# Designing a Minibinder for a DUF6933 Domain-Containing Protein from Eubacterium

Target, a DUF6933 domain-containing protein: MQIGITIPLQKFLKTSSPPYGPPENLFYCWEAHVIFFQGKETLVAVNASSRFAVVLWGMTAVDWAGYPELLKEGIALGLSGEGYTGEQVQDYFERAGRLSVTKTHGRRPVAGLNRAVERLFGLTADVDKTRKYQALHSRFANEERCSVAGFPNKGCPRGFLEEDMKRAGILKQKEI

Starting binder: QSIIIEKDEVDDLAWLFLSDEMSEDELDEFIEEFINEYFGDGETYEFDSDLDDFIRFLKKFAKKFLKR

Here is the predicted structure of the unmutated complex.
Amino acid sequence: MQIGITIPLQKFLKTSSPPYGPPENLFYCWEAHVIFFQGKETLVAVNASSRFAVVLWGMTAVDWAGYPELLKEGIALGLSGEGYTGEQVQDYFERAGRLSVTKTHGRRPVAGLNRAVERLFGLTADVDKTRKYQALHSRFANEERCSVAGFPNKGCPRGFLEEDMKRAGILKQKEI
Amino acid sequence: QSIIIEKDEVDDLAWLFLSDEMSEDELDEFIEEFINEYFGDGETYEFDSDLDDFIRFLKKFAKKFLKR
């Protein structure tokens, strides 16, 4: 699973620019960014294909040291929250492969990340301070109506993720 | 303090922070004009502040671009 990190996140982590990843289906690629949200450092990530968002609030220094694995856990929580089974979540990660940190995957995935951040700042609900993963805020971003390259119809990130799950053969019919 | 900005970083930052303010064609034109104005023939631009101030500077140039 490729995790593309934005220029601001690279500078925040004080790391050198990561390499471009090998060619990959964007369904197995994510864009990650850092914002200051409701008083804490917050990791926001989107799927490079569907724009499906995952929000991790209250990132500490320890959390940042291990953020790729923590984001993978957040993705698992996001998928489970949409009704995917543990087997479907595991099948996704098996197909996505080993975690790697890369440059971002292009202009349109990065625009999707910007849209998710704008949605978060538009929601007045408080974060759940007992959890890193923010189900309410993630779901709010994932219900935004939009047009995304690779999907012929207007939809939302949650719906585009489901289309990708079907195209990959992970989703068996009539699962919600 | 100062930072060094590369041409491809302008493209990434513009799409990250301005993609909801312009169409794709407008954003491509904006990036080209910004690069011509501040980079010229060079691959890098030295900005006399931090990244947050550069992003703010980029946004100010975008406002001028949209008003022409």
């Amino acid at each position: 699973m490729q995790i593309g990190i934005t220029i601001p996140l690279q500078k925040f982590l004080k790391t050198s620019s990561p390499p471009y990843g090998p060619p990959e289906n964007l369904f197995y690629c994510w864009e990650a960014h850092v914002i200051f949200f409701q008083g804490k450092e917050t990791l926001v990530a989107v799927n490079a294909s569907s724009r499906f968002a995952v929000v991790l609030w209250g990132m500490t220094a320890v959390d940042w040291a291990g953020y790729p694995e923590l984001l993978k856990e957040g993705i698992a929580l996001g998928l489970s929250g949409e009704g995917y089974t543990g087997e479907q979540v595991q099948d996704y990660f098996e197909r996505a492969g080993r975690l790697s940190v890369t440059k971002t995957h292009g202009r349109r995935p990065v625009a999707g990340l910007n849209r998710a951040v704008e949605r978060l700042f538009g929601l007045t609900a408080d974060v759940d301070k007992t959890r890193k993963y923010q189900a309410l805020h993630s779901r709010f971003a994932n219900e935004e109506r939009c047009s995304v390259a690779g999907f012929p119809n207007k939809g939302c990130p949650r719906g585009f993720l489901e289309e990708d799950m079907k195209r990959a053969g992970i989703l068996k019919q009539k699962e919600i | 303090q100062s930072i060094i900005i590369e041409k491809d970083e302008v493209d990434d930052l513009a799409w990250l922070f301005l993609s909801d303010e312009m169409s794709e064609d407008e954003l491509d034109e904006f990036i080209e004009e910004f690069i011509n104005e501040y980079f010229g023939d060079g691959e890098t631009y030295e900005f006399d502040s931090d990244l947050d101030d550069f992003i703010r500077f980029l946004k100010k140039f975008a406002k001028k671009f949209l008003k022409r």

The structures and the outcomes below are all computed from modelled interfaces; none has been measured.

## E6K and D20L

I'm deciding whether to order a mutant of this binder that carries E6K and D20L together. Does it bind the target better or worse than the template, meaning the best design so far, which here is the starting one? In the template, binder Glu6 sits on a strand and has no steady contact with the target. Binder Asp20, on the first helix, hydrogen-bonds to target Asn114 but also lies close to target Glu118, a residue of the same charge.

Better; binding is predicted to improve, and both mutations join the template. Lys6 still has no steady contact. Leu20 gives up the hydrogen bond and rests against target Asn114, Arg115 and Glu118. Removing a negative charge from beside Glu118 probably helps, but the two mutations came together, so neither can be credited alone.

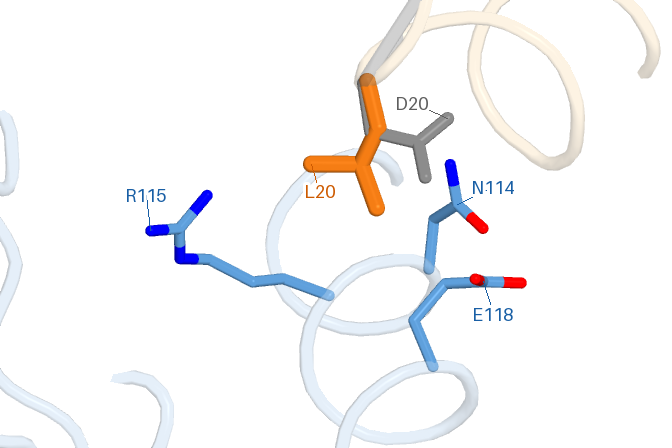
D20L, with the old side chain in gray, the new one in orange, and target residues Asn114, Arg115 and Glu118 in blue. The close-ups each come from a single predicted structure, whose polar contacts are dashed; some don't hold up in repeat predictions, and the text doesn't count them.

## L20P and L51F

Could L20P and L51F, made together, give the binder a tighter hold on the target? Leu20 is the first-helix residue lying against target Asn114, Arg115 and Glu118. Leu51, on the third helix, covers target Pro8 and Lys11.

No, a much looser hold is predicted, and the template stays as it was. The model finds no binding position it can trust, so there are no new contacts to read for either residue. Proline generally disrupts helices, which makes L20P a natural suspect, but this mutant alone can't separate it from L51F.

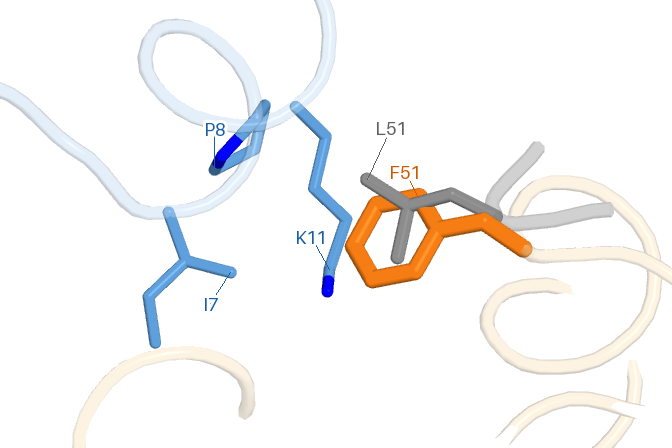
L51F, shown with target residues Ile7, Pro8 and Lys11.

## D48E

Does the D48E mutant retain, exceed or fall short of the template's binding? Binder Asp48 lies in a loop and has no steady contact with the target. The mutation lengthens the side chain and keeps its negative charge.

It is predicted to exceed it, and Glu48 enters the template. The new residue has no steady contact with the target either, so the contacts don't explain the gain.

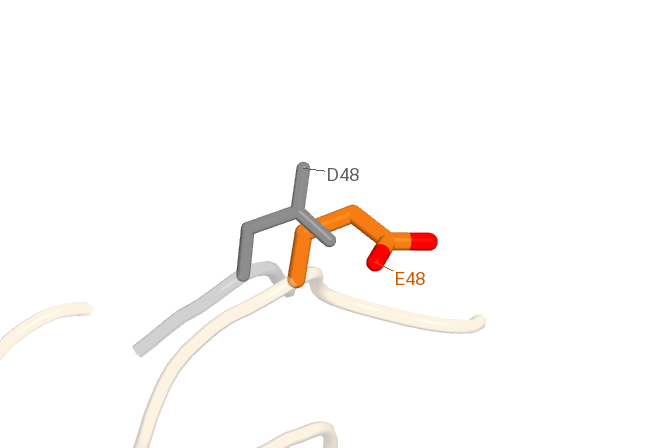
D48E, in a loop where no target residue is close enough to be drawn.

## E24M

If you have time, could you check for me whether E24M gives the target a stronger partner than the template? Binder Glu24, on the second helix, forms a salt bridge with target Arg108. Methionine is a flexible side chain without a charge.

No, a far weaker one is predicted, and Glu24 stays. Met24 makes only slight contact with Arg108. Elsewhere, binder Glu9 gains a salt bridge with target Lys11, while Leu51 loses its contact with target Ile7. The likeliest reason for the drop is the lost charge pairing, since methionine can't offer Arg108 a negative partner.

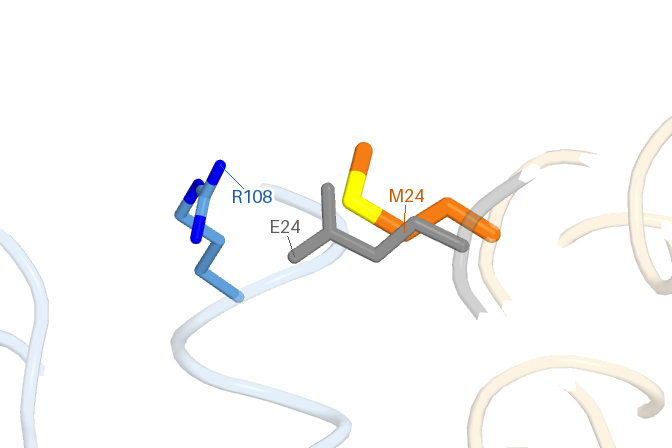
E24M, shown with target residue Arg108.

## E9K

Does E9K improve binding, or is it a liability? Binder Glu9, near the start of the first helix, lies against target Ile7. The mutation swaps its negative charge for a positive one.

It's a severe liability by prediction, and the template keeps Glu9. No dependable placement of the mutant on the target emerges, so its contacts are unknown. One plausible reason is repulsion, because target Lys11 is nearby and also positive.

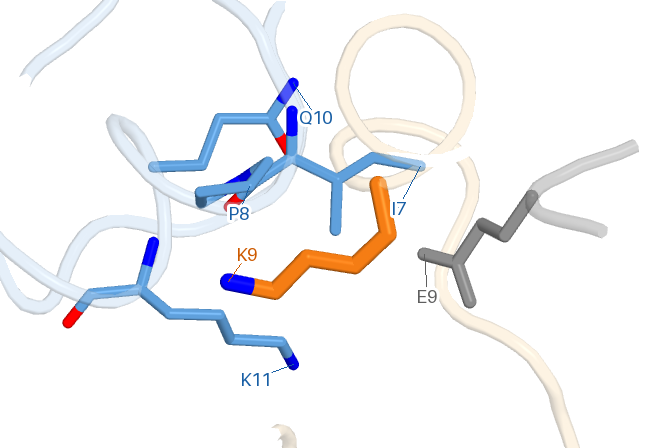
E9K, laid onto the earlier design's pose, with target residues Ile7, Pro8, Gln10 and Lys11.

## L13E

I'm deciding whether to order the L13E mutant. Does it bind the target better or worse than the template? Binder Leu13, on the first helix, nestles against target Ile7 and Pro8, both nonpolar.

Worse; binding is predicted to drop sharply, so Leu13 remains. The model can't place this mutant reliably, and no contacts can be listed for Glu13. A likely cause is that a charged side chain is poorly suited to a nonpolar patch that leucine covers well.

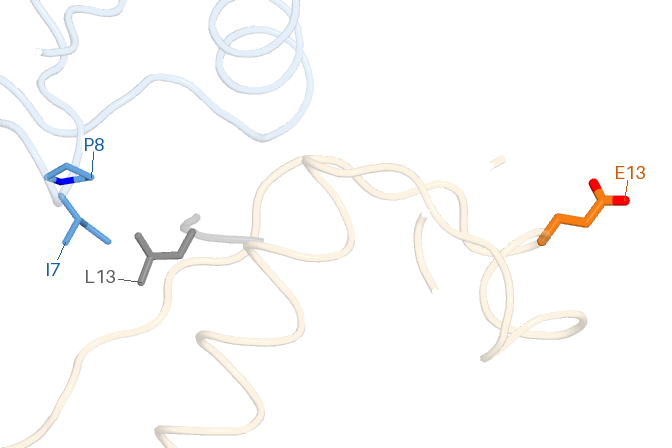
L13E, laid onto the earlier design's pose, with target residues Ile7 and Pro8.

## W15L

Could W15L give the binder a tighter hold on the target? Binder Trp15, on the first helix, spreads over target Arg107 and Ala111. Leucine is also nonpolar, but it is smaller and has no aromatic ring.

No, the predicted hold is far looser, and Trp15 stays in the template. The mutant has no trustworthy modelled position, so what Leu15 would touch is unclear. Since the nonpolar character is kept, the loss probably reflects the missing size, the missing ring, or both.

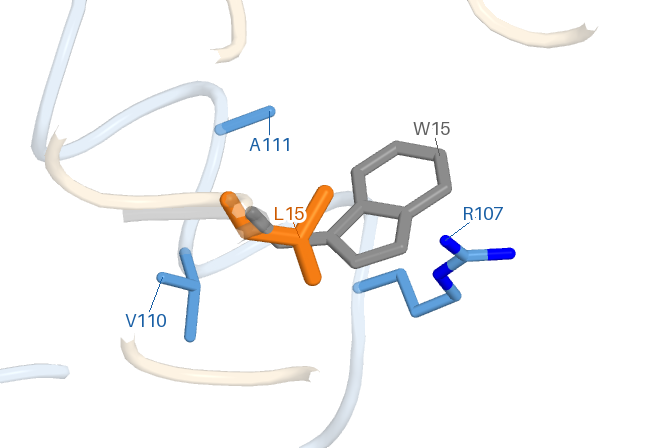
W15L, shown with target residues Arg107, Val110 and Ala111.

## E9G

Does the E9G mutant retain, exceed or fall short of the template's binding? Glu9 returns to the test, still lying against target Ile7. Glycine removes the side chain altogether.

It is predicted to retain it, at about the same level, and the template is left unchanged. Gly9 has only a faint contact with Ile7, while the neighboring binder residue Asp8 gains a hydrogen bond to target Tyr20. That new bond may offset what is lost. At this stage, at least, the glutamate side chain doesn't look essential.

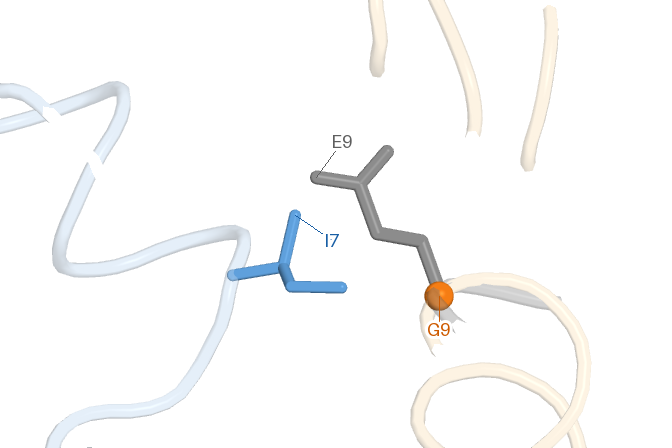
E9G, shown with target residue Ile7.

## L20F

If you have time, could you check for me whether L20F gives the target a stronger partner than the template? Leu20 lies against target Asn114, Arg115 and Glu118. Phenylalanine keeps the nonpolar character but is bulkier and aromatic.

No, a far weaker one is predicted, and Leu20 is kept. The modelling yields no binding arrangement worth trusting, so Phe20 has no contacts to report. The extra bulk may not fit here, though without a reliable position that remains a guess.

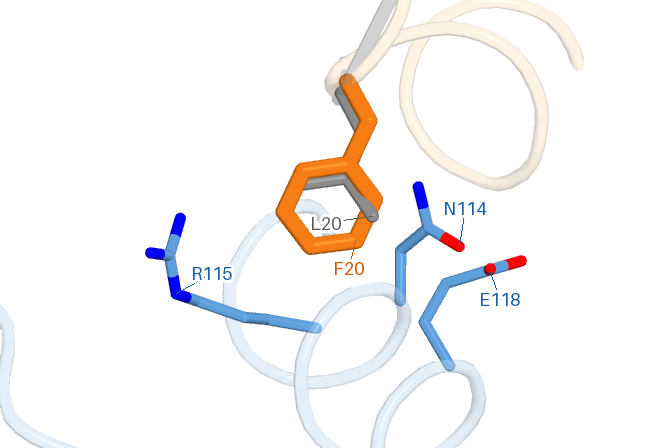
L20F, shown with target residues Asn114, Arg115 and Glu118.

## E9D

Does E9D improve binding, or is it a liability? Glu9 touches target Ile7, and aspartate carries the same charge on a shorter side chain.

Neither; it's predicted to be neutral, and the template keeps Glu9. Asp9 still lies against Ile7. With both the charge and the contact preserved, a similar result is reasonable.

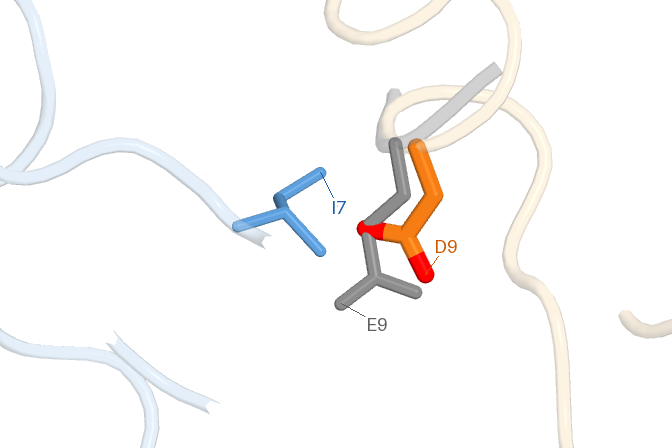
E9D, shown with target residue Ile7.

## D12S and L16H

I'm deciding whether to order a mutant with D12S and L16H together. Does it bind the target better or worse than the template? Both residues are on the first helix. Binder Asp12 touches target Ile7. Binder Leu16 reaches target Thr6, Pro8, Val110 and Leu113, and its backbone hydrogen-bonds to target Asn114.

Worse; a large drop in binding is predicted, and neither mutation is carried forward. The mutant can't be positioned with any assurance, leaving the new contacts unknown. Putting the more polar histidine into Leu16's largely nonpolar surroundings is a plausible problem, but D12S came with it and the blame can't be divided.

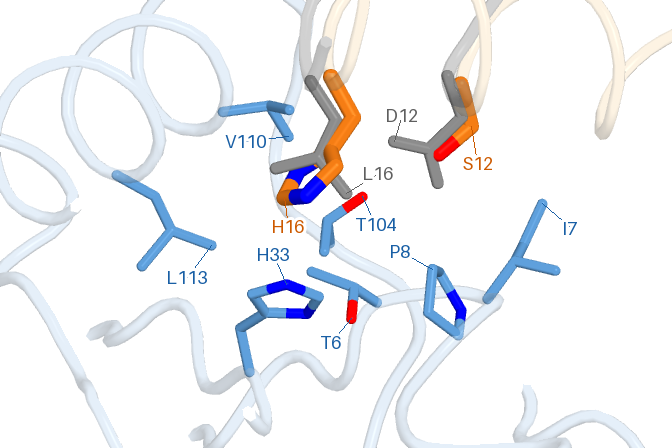
L16H and D12S, shown with target residues Thr6, Ile7, Pro8, His33, Thr104, Val110 and Leu113.

## D12E

Could D12E give the binder a tighter hold on the target? Asp12 touches target Ile7. Glutamate keeps the negative charge and adds length.

Yes, a tighter hold is predicted, and Glu12 joins the template. It lies against target Thr6, Ile7 and Val110, and hydrogen-bonds to both the backbone of Ile7 and Thr104. Leu51 loses its contact with Ile7 in exchange. The longer side chain probably helps by reaching partners that aspartate didn't.

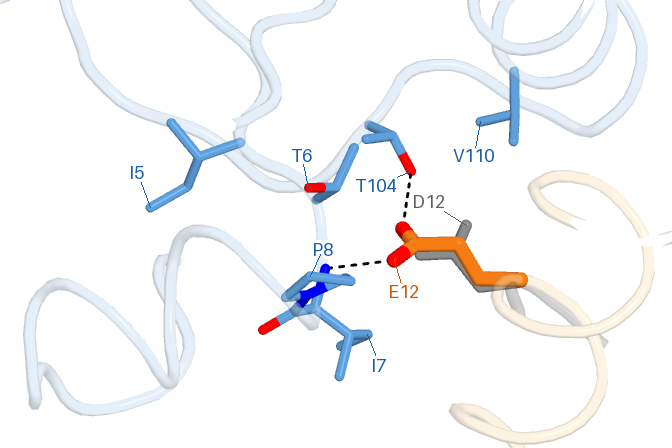
D12E, shown with target residues Ile5, Thr6, Ile7, Pro8, Thr104 and Val110.

## L13R

Does the L13R mutant retain, exceed or fall short of the template's binding? Leu13 is still set against target Ile7 and Pro8. Arginine is long and positively charged.

It is predicted to fall far short of it, so Leu13 stays. Once more the model gives no placement to rely on, and Arg13's contacts can't be described. Glutamate fared just as badly here, which suggests that charge of either sign is unwelcome against this nonpolar pair.

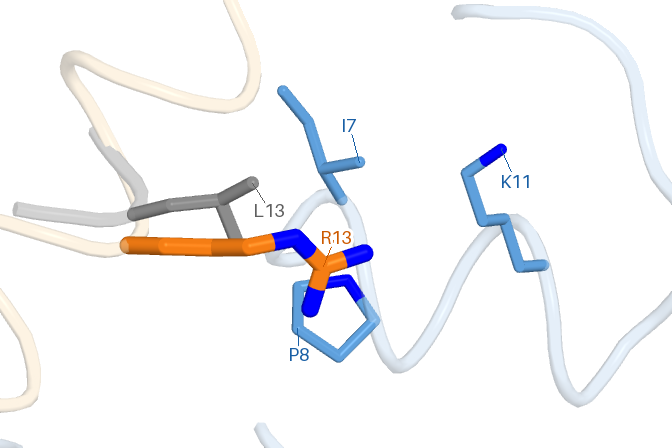
L13R, shown with target residues Ile7, Pro8 and Lys11.

## L51F

If you have time, could you check for me whether L51F, this time on its own, gives the target a stronger partner than the template? Leu51, on the third helix, covers target Pro8 and Lys11. Phenylalanine is larger and aromatic.

Yes, a stronger partner is predicted, and Phe51 enters the template. It covers Ile7 as well as Pro8 and Lys11, and binder Glu12 gains contact with target Thr104. The broader nonpolar surface is a likely reason. The result also shifts suspicion for the earlier failed pair toward L20P, although the template has changed since then.

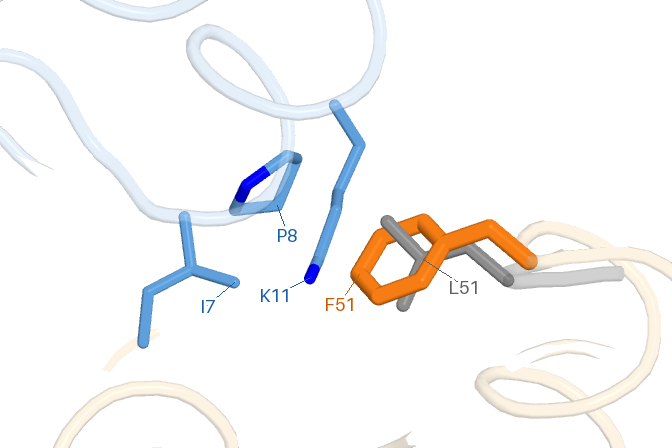
L51F, shown with target residues Ile7, Pro8 and Lys11.

## E26Q

Does E26Q improve binding, or is it a liability? Binder Glu26, on the second helix, has no steady contact with the target. Glutamine is similar in size but uncharged.

Neither; the prediction is neutral, and the template doesn't change. Gln26 has no steady contact either, which fits a position where the lost charge matters little.

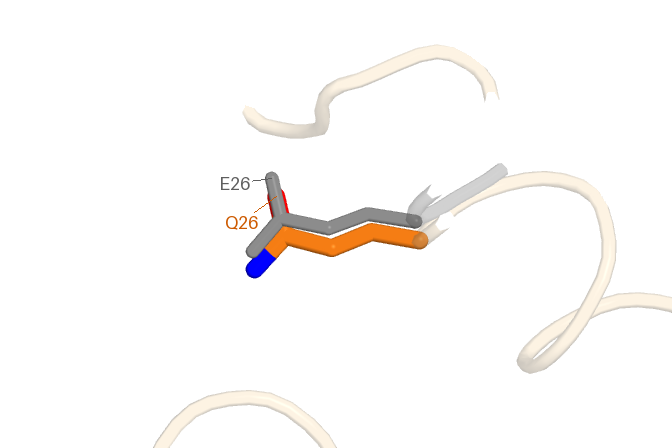
E26Q, on the second helix, where no target residue is close enough to be drawn.

## E9I

I'm deciding whether to order the E9I mutant. Does it bind the target better or worse than the template? Glu9 now does two things: it lies against target Ile7 and forms a salt bridge with target Lys11. Isoleucine is nonpolar and uncharged.

Worse; binding is predicted to drop steeply, and Glu9 stays. No reliable position is found for the mutant. Isoleucine can't pair with Lys11, but glycine couldn't either and was tolerated in an earlier template, so the contacts don't fully explain the size of this loss.

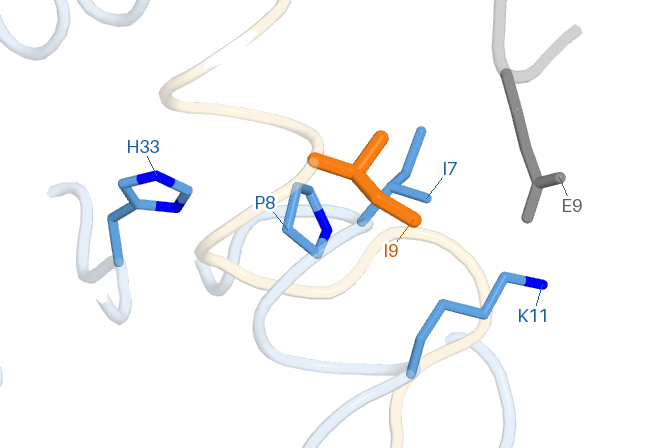
E9I, laid onto the earlier design's pose, with target residues Ile7, Pro8, Lys11 and His33.

## E12D and L20E

Could E12D and L20E, made together, give the binder a tighter hold on the target? Glu12 touches target Thr6, Ile7, Thr104 and Val110, with hydrogen bonds to the Ile7 backbone and to Thr104. Leu20 lies against target Asn114, Arg115 and Glu118.

No, a much looser hold is predicted, and neither mutation is kept. Asp12 only grazes Ile7, Thr104 and Val110, and both hydrogen bonds are gone. Glu20 touches Arg115 and Glu118, and so sets a negative charge beside Glu118. The shorter acid and the like charges may both contribute, but their shares can't be separated.

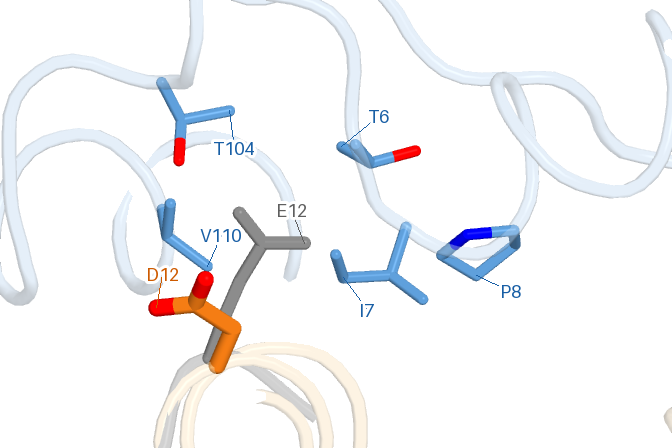
E12D, shown with target residues Thr6, Ile7, Pro8, Thr104 and Val110.

## The best design

Which design comes out on top? It is the template as it stood after L51F, carrying E6K, D20L, D48E, D12E and L51F. It is predicted to bind far better than the starting design.

Final binder: QSIIIKKDEVDELAWLFLSLEMSEDELDEFIEEFINEYFGDGETYEFESDFDDFIRFLKKFAKKFLKR

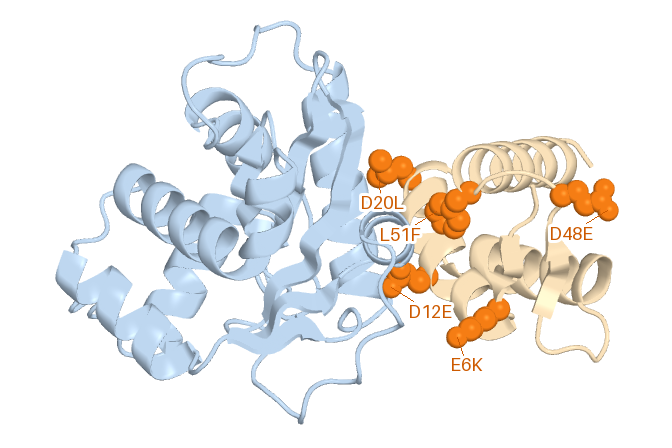
The whole final complex, with the target in pale blue, the binder in pale orange, and the side chains that differ from the start as orange spheres.

## What this target wants from a binder

What do the predictions favor? Most of the interface runs along the binder's first helix, supported by the second and third.

Against target Ile7 and Pro8, they favor a nonpolar residue at 13, where both charges tested fail, and phenylalanine over leucine at 51. At 16, leucine has rich contacts, but its only replacement was tested alongside D12S. At 15, keep tryptophan; leucine is not an adequate substitute.

Near the target's positive residues, acids suit the binder. Glu24 pairs with Arg108, and methionine there is costly. Asp11 and Asp28 pair with Arg107, though neither was varied. Position 9 accepts glutamate, aspartate or glycine, but not lysine or isoleucine.

At 12, glutamate is favored over aspartate for its reach. At 20, leucine is the best choice seen: phenylalanine fails alone, while proline and glutamate fail in company. Avoid placing a negative charge beside target Glu118.

Away from the contacts, E26Q changes little, yet D48E helps for no visible reason, so distant positions shouldn't be dismissed.